Mutating a minibinder against a VOC family protein

The target was a VOC family protein from an Acidimicrobiia bacterium, possibly a single domain of it. The binder was a 74-residue minibinder with two strands and two helices.

Target sequence: MVDLTAPFHVGVAVSNLTEAMEFYSAGTGLTWHSPQSLDVEHLVEGKVVETTVRFTYSVEGPVQVELVEGLIGSFWDPTLDAGTYHMGYWTEDLRGDLDTLTGAGWTVRFSGVGPDGGPAGFAYLIGPDRQQIELVDVIVKAAFNNWYAGGDFVL

Starting binder: LLFLFSVENVGGNEEEREQLIEQLRQLRREYRRRYQQGDGDDDEQARQIRQQALQIAERYNADGRFTVLVYLFP

Predicted structure:
């Protein structure tokens, strides 16, 4: 079950990653891990969409800031009112948590795609009050840790 | 297996990077098709596609003009 009191990041969709990193550093003093570019599949209403996601996380925590670069028309389109911001949470059982949350009235916007064609890796959900959350499967936590240590986002 | 990748251009050209991305996307689509039609990752063709992606990454990394990472999560 997702603990909404324990986010690990707050995400912001931005139109230009480099410019956003500079903007947030200048005003708030945040510093950034190296920007990453990851080619992923998204499951959207039963269809697979391929995209490259450019993003970074603040070095500072305990709740990090994520910047994700969004093109107009993409899932991270920064001109949209809904879906521009999200709170991120770790999950040890992505599909179980998706079943629980959708049964309670949350809607899945999109997720990663497993080889069986179902949701895997992460998922974005919108609640009935337009709150957006992201669940990130702990299977990718080691890739985050390698990235934080100065490596690439890899296992 | 969950199949993700990254391709960083460190000394090549962007057209070649885009072609490599499309090649890896085609392998990922074929991997899922074979995975779903056979015995999952135990399917011989699915395993061969997985190995092709890893071999492509190894070849381009040895070339040194691109950094290619292929992620296969259980």
């Amino acid at each position: 079950m997702v603990d909404l009191t324990a986010p690990f990041h707050v995400g912001v969709a931005v139109s230009n990653l480099t410019e956003a990193m500079e903007f947030y550093s200048a005003g708030t003093g945040l510093t950034w891990h190296s920007p990453q570019s990851l080619d992923v599949e998204h499951l959207v209403e039963g269809k697979v969409v391929e995209t490259t996601v450019r993003f970074t996380y603040s070095v500072e925590g305990p709740v990090q800031v994520e910047l994700v670069e969004g093109l107009i028309g993409s899932f991270w389109d920064p001109t949209l009112d809904a879906g521009t911001y999200h709170m991120g949470y770790w999950t040890e059982d992505l599909r179980g948590d998706l079943d629980t949350l959708t049964g309670a009235g949350w809607t899945v916007r999109f997720s990663g795609v497993g080889p069986d064609g179902g949701p895997a890796g992460f998922a974005y959900l919108i609640g009935p009050d337009r709150q957006q959350i992201e669940l990130v499967d702990v299977i990718v936590k080691a890739a985050f840790n390698n990235w934080y240590a100065g490596g690439d986002f890899v296992l | 297996l969950l199949f993700l990748f990254s391709v960083e251009n460190v000394g090549g050209n962007e057209e070649e990077r885009e072609q490599l991305i499309e090649q890896l996307r085609q392998l990922r689509r074929e991997y899922r098709r074979r995975y779903q039609q056979g015995d999952g990752d135990d399917d011989e063709q699915a395993r061969q596609i997985r190995q092709q992606a890893l071999q492509i990454a190894e070849r381009y990394n040895a070339d040194g003009r691109f950094t290619v990472l292929v992620y296969l999560f259980p």

The site centred on the target strands carrying Leu38, Asp39, Val40, Glu41 and Glu50. It also took in the loop from Val113 to Gly121, helical Ile139 and Val140, and the tail ending in Phe153, Val154 and Leu155. All structures and effects on binding described here were computed by a predictive model, and none was measured. Each variant was made from the best design so far and compared with it, and mutations were always in the binder.

1. The first variant changed leucine 1 to alanine, phenylalanine 5 to tyrosine, arginine 25 to alanine and phenylalanine 73 to asparagine. Leu1 had grazed target Pro115, Phe5 had paired its backbone with Asp39, Arg25 had salt-bridged Asp39, and Phe73 had rested on Val140 and Leu155. Taken together, the mutations appeared to disfavor predicted binding strongly. No reliable pose emerged. Removing a charge pair and a hydrophobic contact could both have hurt.

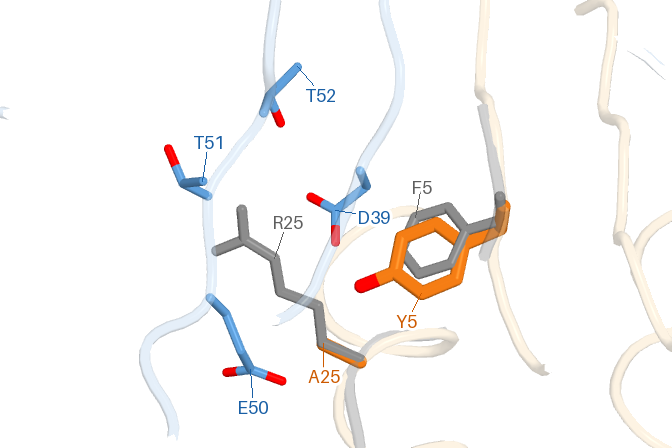
Phe5 to tyrosine and Arg25 to alanine, overlaid on the earlier pose near target Asp39 and Glu50, with old side chains gray, new ones orange and target residues blue. The close-ups each come from a single predicted structure, whose polar contacts are dashed; the description keeps to bonds found in a majority of the models.

2. Arginine 29 went to asparagine, arginine 32 to tyrosine and tyrosine 71 to isoleucine. The arginines, on the first helix, had paired with target Glu50 and Glu41 respectively, while Tyr71, on the second strand, had lain against Leu38, Phe153 and Val154. Introduced into this binder, the set was a large setback for predicted binding. The model could not place it confidently, perhaps because positive charges and an aromatic ring disappeared together.

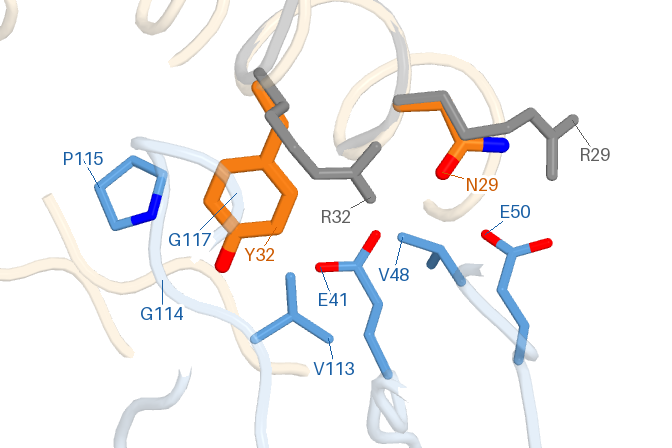
Arg32 to tyrosine and Arg29 to asparagine, overlaid on the earlier pose near target Glu41, Glu50 and Pro115.

3. Arginine 25, which had packed on target Asp39 and Glu50 and salt-bridged the former, became lysine. For this mutation, the model expected binding to fall sharply. Lys25 touched only Glu50, and new contacts from binder Leu2 to target Ala120 and from binder Ser6 to target Ser37 did not compensate. Charge alone seemed insufficient: reaching Asp39 probably required arginine's longer, forked side chain.

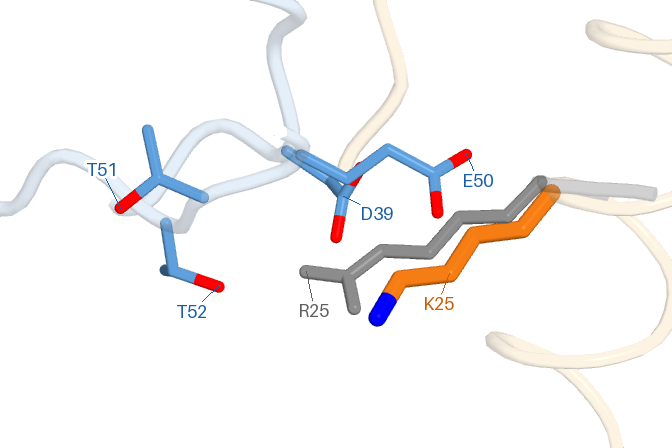
Arg25 to lysine, beside target Asp39 and Glu50.

4. Arginine 50, on the binder's second helix and without steady target contact, became glutamate. This variant probably bound much worse, by the model's estimate, and had no dependable pose. The contacts did not explain this. Reversing the charge may have disturbed the binder's fold or weakened its attraction to an acidic site.

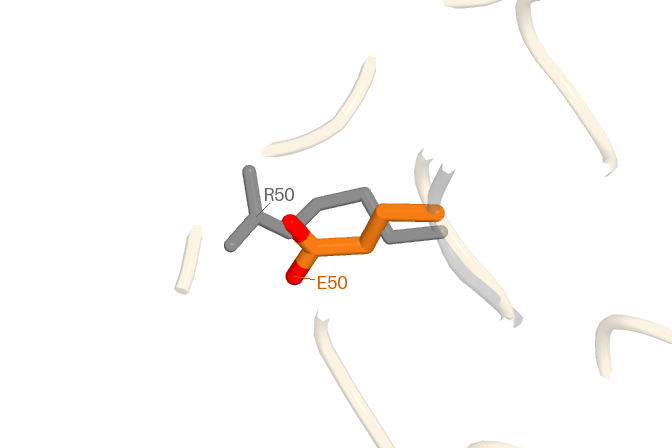
Binder Arg50 to glutamate, overlaid on the earlier pose, with no target residue close enough to draw.

5. Glutamine 36, on the first helix, became leucine. It had packed on target Asp116 and hydrogen-bonded to its backbone. The variant was predicted to bind far worse, and its placement was uncertain. Leucine's side chain cannot form hydrogen bonds, so a polar hold on this loop was presumably lost.

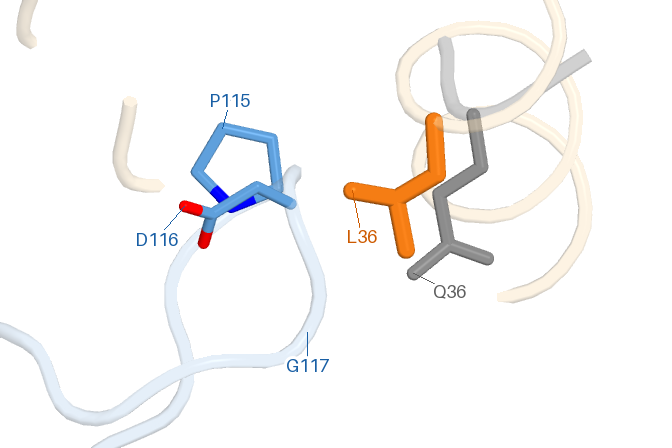
Gln36 to leucine, overlaid on the earlier pose near target Pro115, Asp116 and Gly117.

6. Arginine 28 went to asparagine, arginine 29 to histidine and arginine 32 to proline. Arg28 had bridged target Asp39, Glu41 and Glu50, with Arg29 also engaging Glu50 and Arg32 engaging Glu41. Benchmarked against the best design so far, the variant ranked far lower for predicted binding. No convincing complex formed. Much of the charge facing the acidic patch was gone, and proline may also have broken the helix.

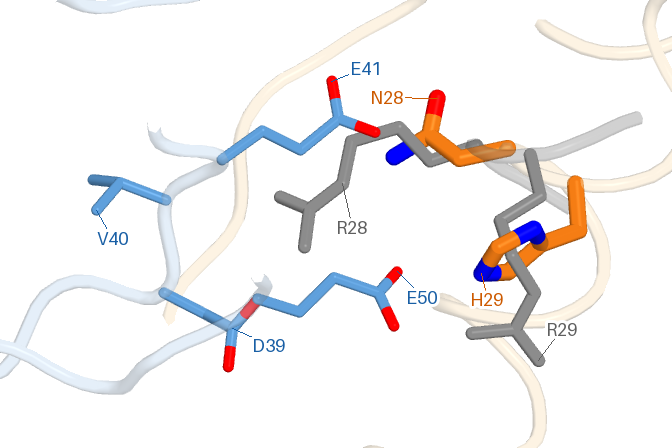
Arg28 to asparagine and Arg29 to histidine, overlaid on the earlier pose near target Asp39, Glu41 and Glu50.

7. Leucine 2, on the first strand, became phenylalanine. It had only brushed target Val113, Pro115, Ala120 and Gly121. Taken on its own, the mutation appeared to disfavor modelled binding strongly. The binder found no trustworthy pose, possibly because a rigid ring was too bulky for the space beside this loop.

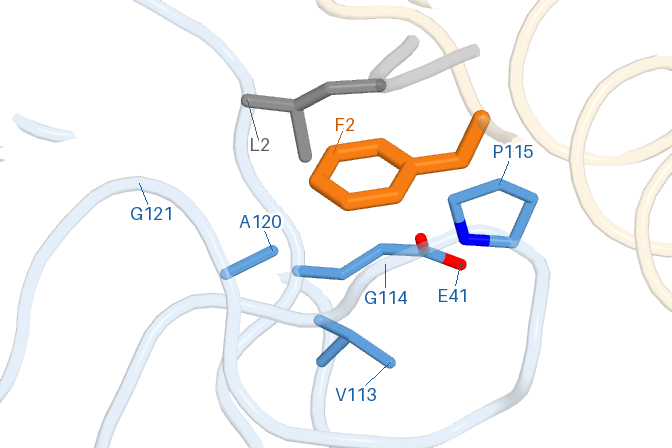
Leu2 to phenylalanine, overlaid on the earlier pose near target Val113, Pro115 and Ala120.

8. This variant changed leucine 2 to methionine, phenylalanine 3 to isoleucine, asparagine 13 to serine and phenylalanine 73 to isoleucine. Leu2 had skimmed the target loop and Phe73 had contacted Val140 and Leu155; the others had no steady contact. Introduced into this binder, the set was an improvement for predicted binding, and all four mutations were carried forward. Met2 settled against target Val113, Gly114 and Ala120, while Ile73 kept only Leu155. Closer packing on the loop was a plausible cause, though this variant alone could not apportion credit.

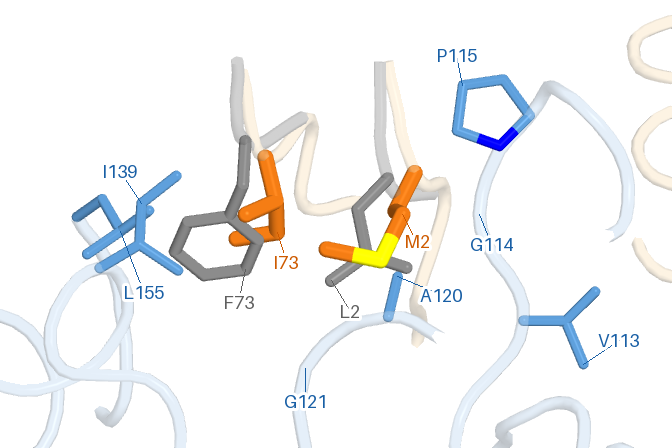
Leu2 to methionine and Phe73 to isoleucine, with target Val113, Gly114, Ala120 and Leu155.

9. Leucine 4 went to asparagine, phenylalanine 5 to tryptophan, arginine 29 to glutamate and tyrosine 71 to tryptophan. The old residues had contacted, in order, target Val40, Asp39, Glu50 and the patch around Leu38 and Phe153. For this combination, the model expected binding to fall steeply, and it offered no secure pose. Glu29 would probably repel target Glu50, and the tryptophans may have crowded the interface.

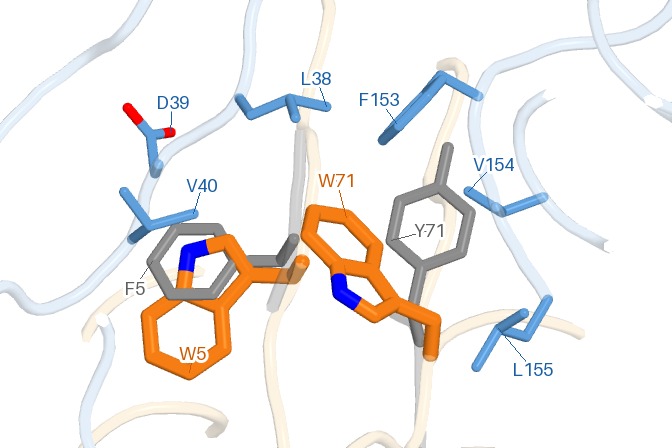
Tyr71 and Phe5 each changed to tryptophan, near target Leu38, Asp39 and Phe153.

10. Arginine 29, salt-bridged to target Glu50, became histidine. In the prediction, this variant probably bound worse. His29 scarcely reached Glu50, although binder Ile73 picked up target Val140. Histidine is shorter and mostly uncharged at neutral pH, which likely made it a poor partner for the carboxylate.

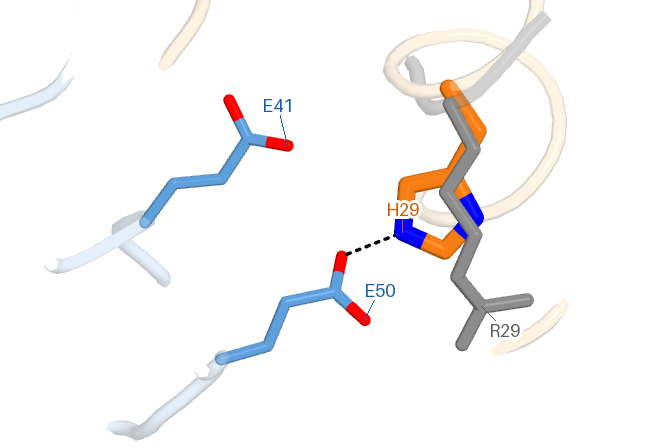
Arg29 to histidine, beside target Glu41 and Glu50.

11. Methionine 2, packed against target Val113, Gly114 and Ala120, was returned to leucine. The variant was computed to bind worse. Leu2 kept Gly114 and Ala120 but lost Val113, while binder Ile73 gained target Ile139. This isolated a contribution from methionine, whose slender, flexible chain apparently fitted the loop better than branched leucine or bulky phenylalanine.

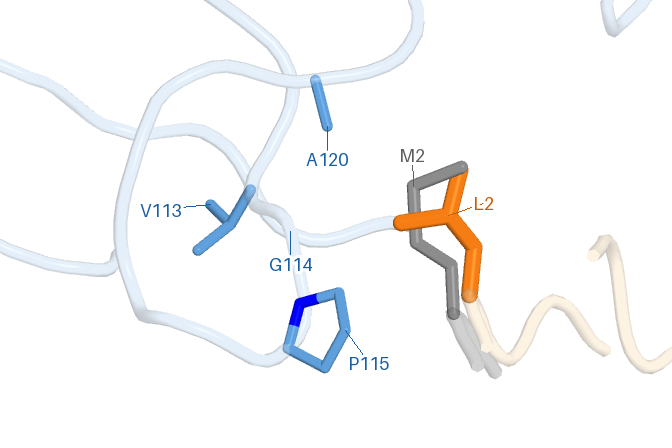
Met2 to leucine, beside target Val113, Gly114 and Ala120.

12. Arginine 32 went to tyrosine, tyrosine 35 to leucine and proline 74 to leucine. Arg32 had paired with target Glu41 and packed on Val48 and Pro115, Tyr35 had leaned on Pro115, and Pro74 had grazed Ile139 and Leu155. Against the best design so far, the variant ranked far lower for predicted binding. Its pose was unresolved. Losing the salt bridge and the ring against Pro115 may both have mattered.

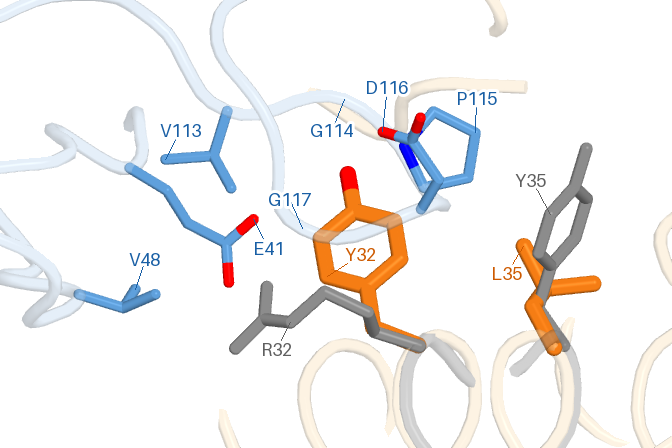
Arg32 to tyrosine and Tyr35 to leucine, overlaid on the earlier pose near target Glu41 and Pro115.

13. Arginine 34 went to valine, aspartate 63 to glutamate and leucine 69 to lysine. Only Leu69, on the second strand, had steadily touched the target, at Asp152. Taken together, the mutations appeared to favor predicted binding, and all three were kept. Lys69 added a salt bridge to Asp152, while Val34 and Glu63 stayed clear of the target. The charge pair was a likely contributor but was never tested alone.

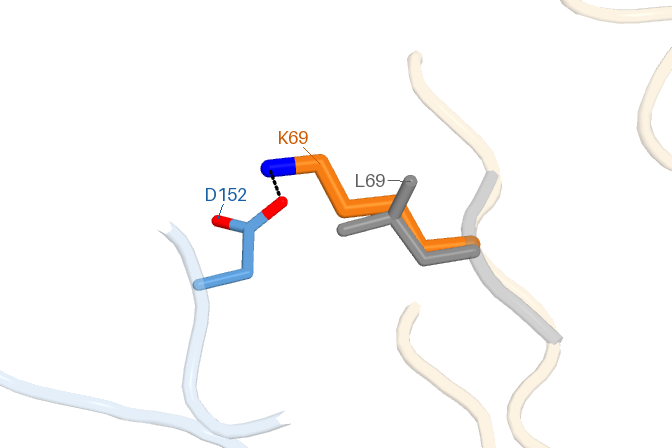
Leu69 to lysine, beside target Asp152.

14. Valine 10, in a binder loop with no steady target contact, became leucine. Introduced into this binder, it was an improvement for computed binding and was carried forward. Leu10 made no steady contact either, but binder Met2 gained target Gly121, and binder Tyr71 gained Leu155 and a hydrogen bond to the Phe153 backbone. Lys69 lost target Asp152, and Pro74 lost target Leu155. The effect was presumably indirect, perhaps a shift in how the strands sat.

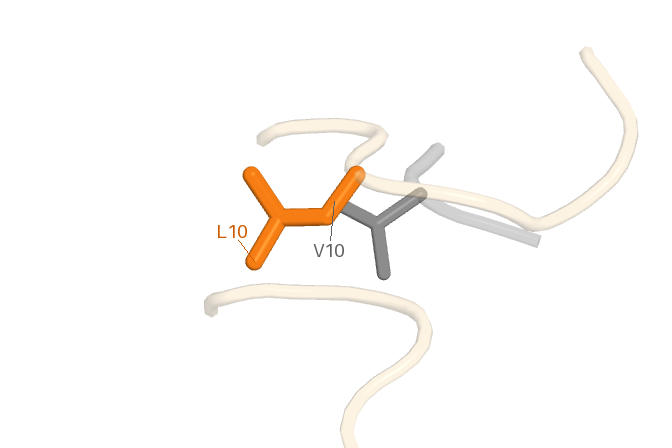
Val10 to leucine, with no target residue close enough to draw.

15. Arginine 29, which both packed on and salt-bridged target Glu50, became methionine. For this mutation, the model expected binding to fall. Met29 preserved the packing without the charge pair. Elsewhere, binder Lys69 regained target Asp152 and binder Tyr71 lost its hydrogen bond. Together with the histidine result, this suggested that position 29 needed charge as well as length.

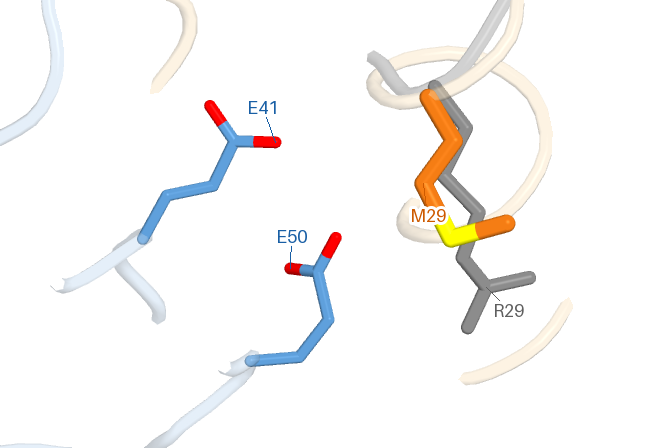
Arg29 to methionine, beside target Glu41 and Glu50.

16. This variant changed arginine 28 to tyrosine, arginine 29 to lysine, tyrosine 31 to phenylalanine and tyrosine 71 to histidine. The arginines had held the target's acidic patch, Tyr31 had touched Pro115, and Tyr71 had engaged Leu38 and the tail. The model indicated that it probably bound much worse, with no credible pose. Losing Arg28's network was an obvious suspect, though the mutations could not be separated.

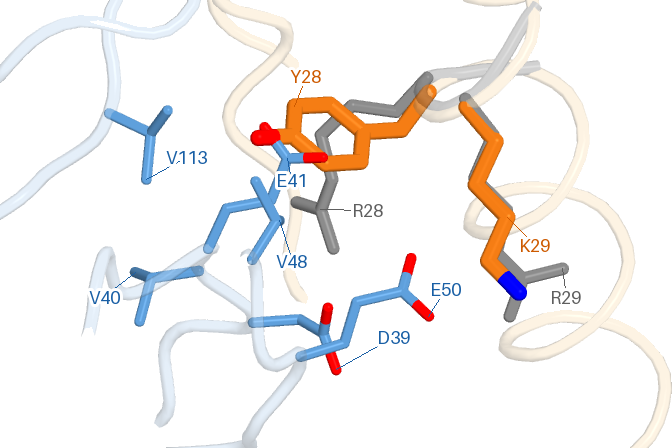
Arg28 to tyrosine and Arg29 to lysine, overlaid on the earlier pose near target Asp39, Glu41 and Glu50.

17. Leucine 1 went to lysine, leucine 4 to lysine and isoleucine 73 to valine. They had respectively brushed target Pro115, packed on Val40 and packed on Leu155. The variant was predicted to bind about as well and was not adopted. Lys1 made no steady contact, Lys4 still lay on Val40, probably through its aliphatic stem, and Val73 moved to Val154. Binder Met2 traded Val113, Ala120 and Gly121 for Pro115, and binder Lys69 bridged Asp152 again, so gains and losses may have cancelled.

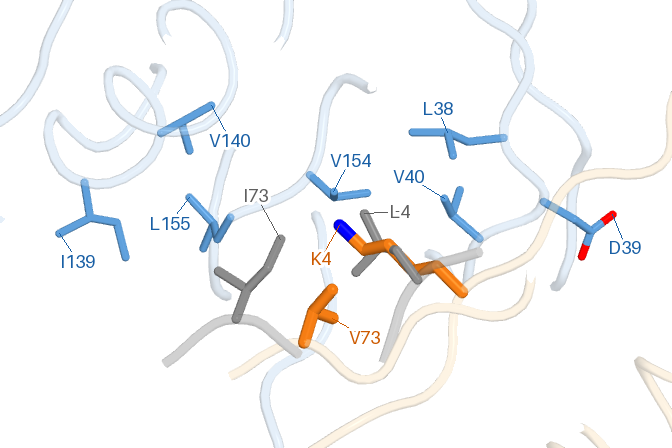
Leu4 to lysine and Ile73 to valine, near target Val40, Val154 and Leu155.

The best design overall was variant 14, which carried Met2, Ile3, Leu10, Ser13, Val34, Glu63, Lys69 and Ile73. It ranked far above the start for predicted binding, with a confidently modelled interface.

Final binder: LMILFSVENLGGSEEEREQLIEQLRQLRREYRRVYQQGDGDDDEQARQIRQQALQIAERYNAEGRFTVKVYLIP

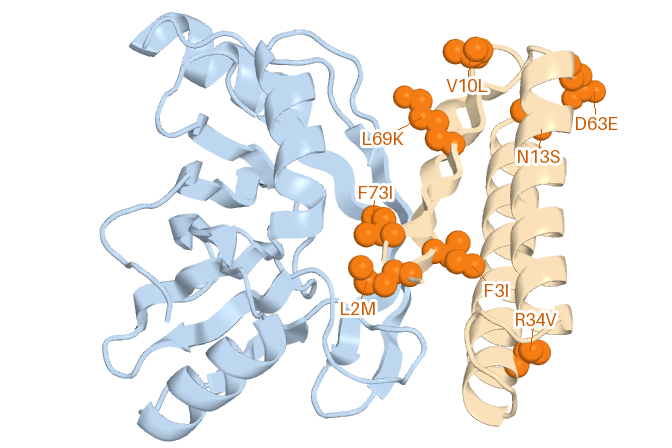
The final complex, with the target pale blue, the binder pale orange and side chains that differ from the start as orange spheres.

The predictions favored a binder that met target Asp39, Glu41 and Glu50 with arginines at positions 25, 28, 29 and 32. Single mutations supported this at 25 and 29, whereas 28 and 32 were changed only alongside others. On the target's Val113 to Gly121 loop, they favored flexible methionine at binder position 2 and hydrogen-bonding glutamine at 36, with Tyr31 and Tyr35 resting on Pro115. The binder's strands completed the interface: Phe5 paired its backbone with target Asp39, Leu4 covered Val40, Tyr71 engaged Leu38 and the tail, and Ile73 met Leu155. Every variant replacing Phe5 or Tyr71 fared badly, though always with other mutations present, while positions 1, 4 and 73 seemed more tolerant.

The predictions argued against shortening or neutralizing the interface arginines, an aromatic ring at position 2, and leucine at 36. Positions away from the target also counted, with leucine favored at binder position 10 and glutamate disfavored at binder position 50.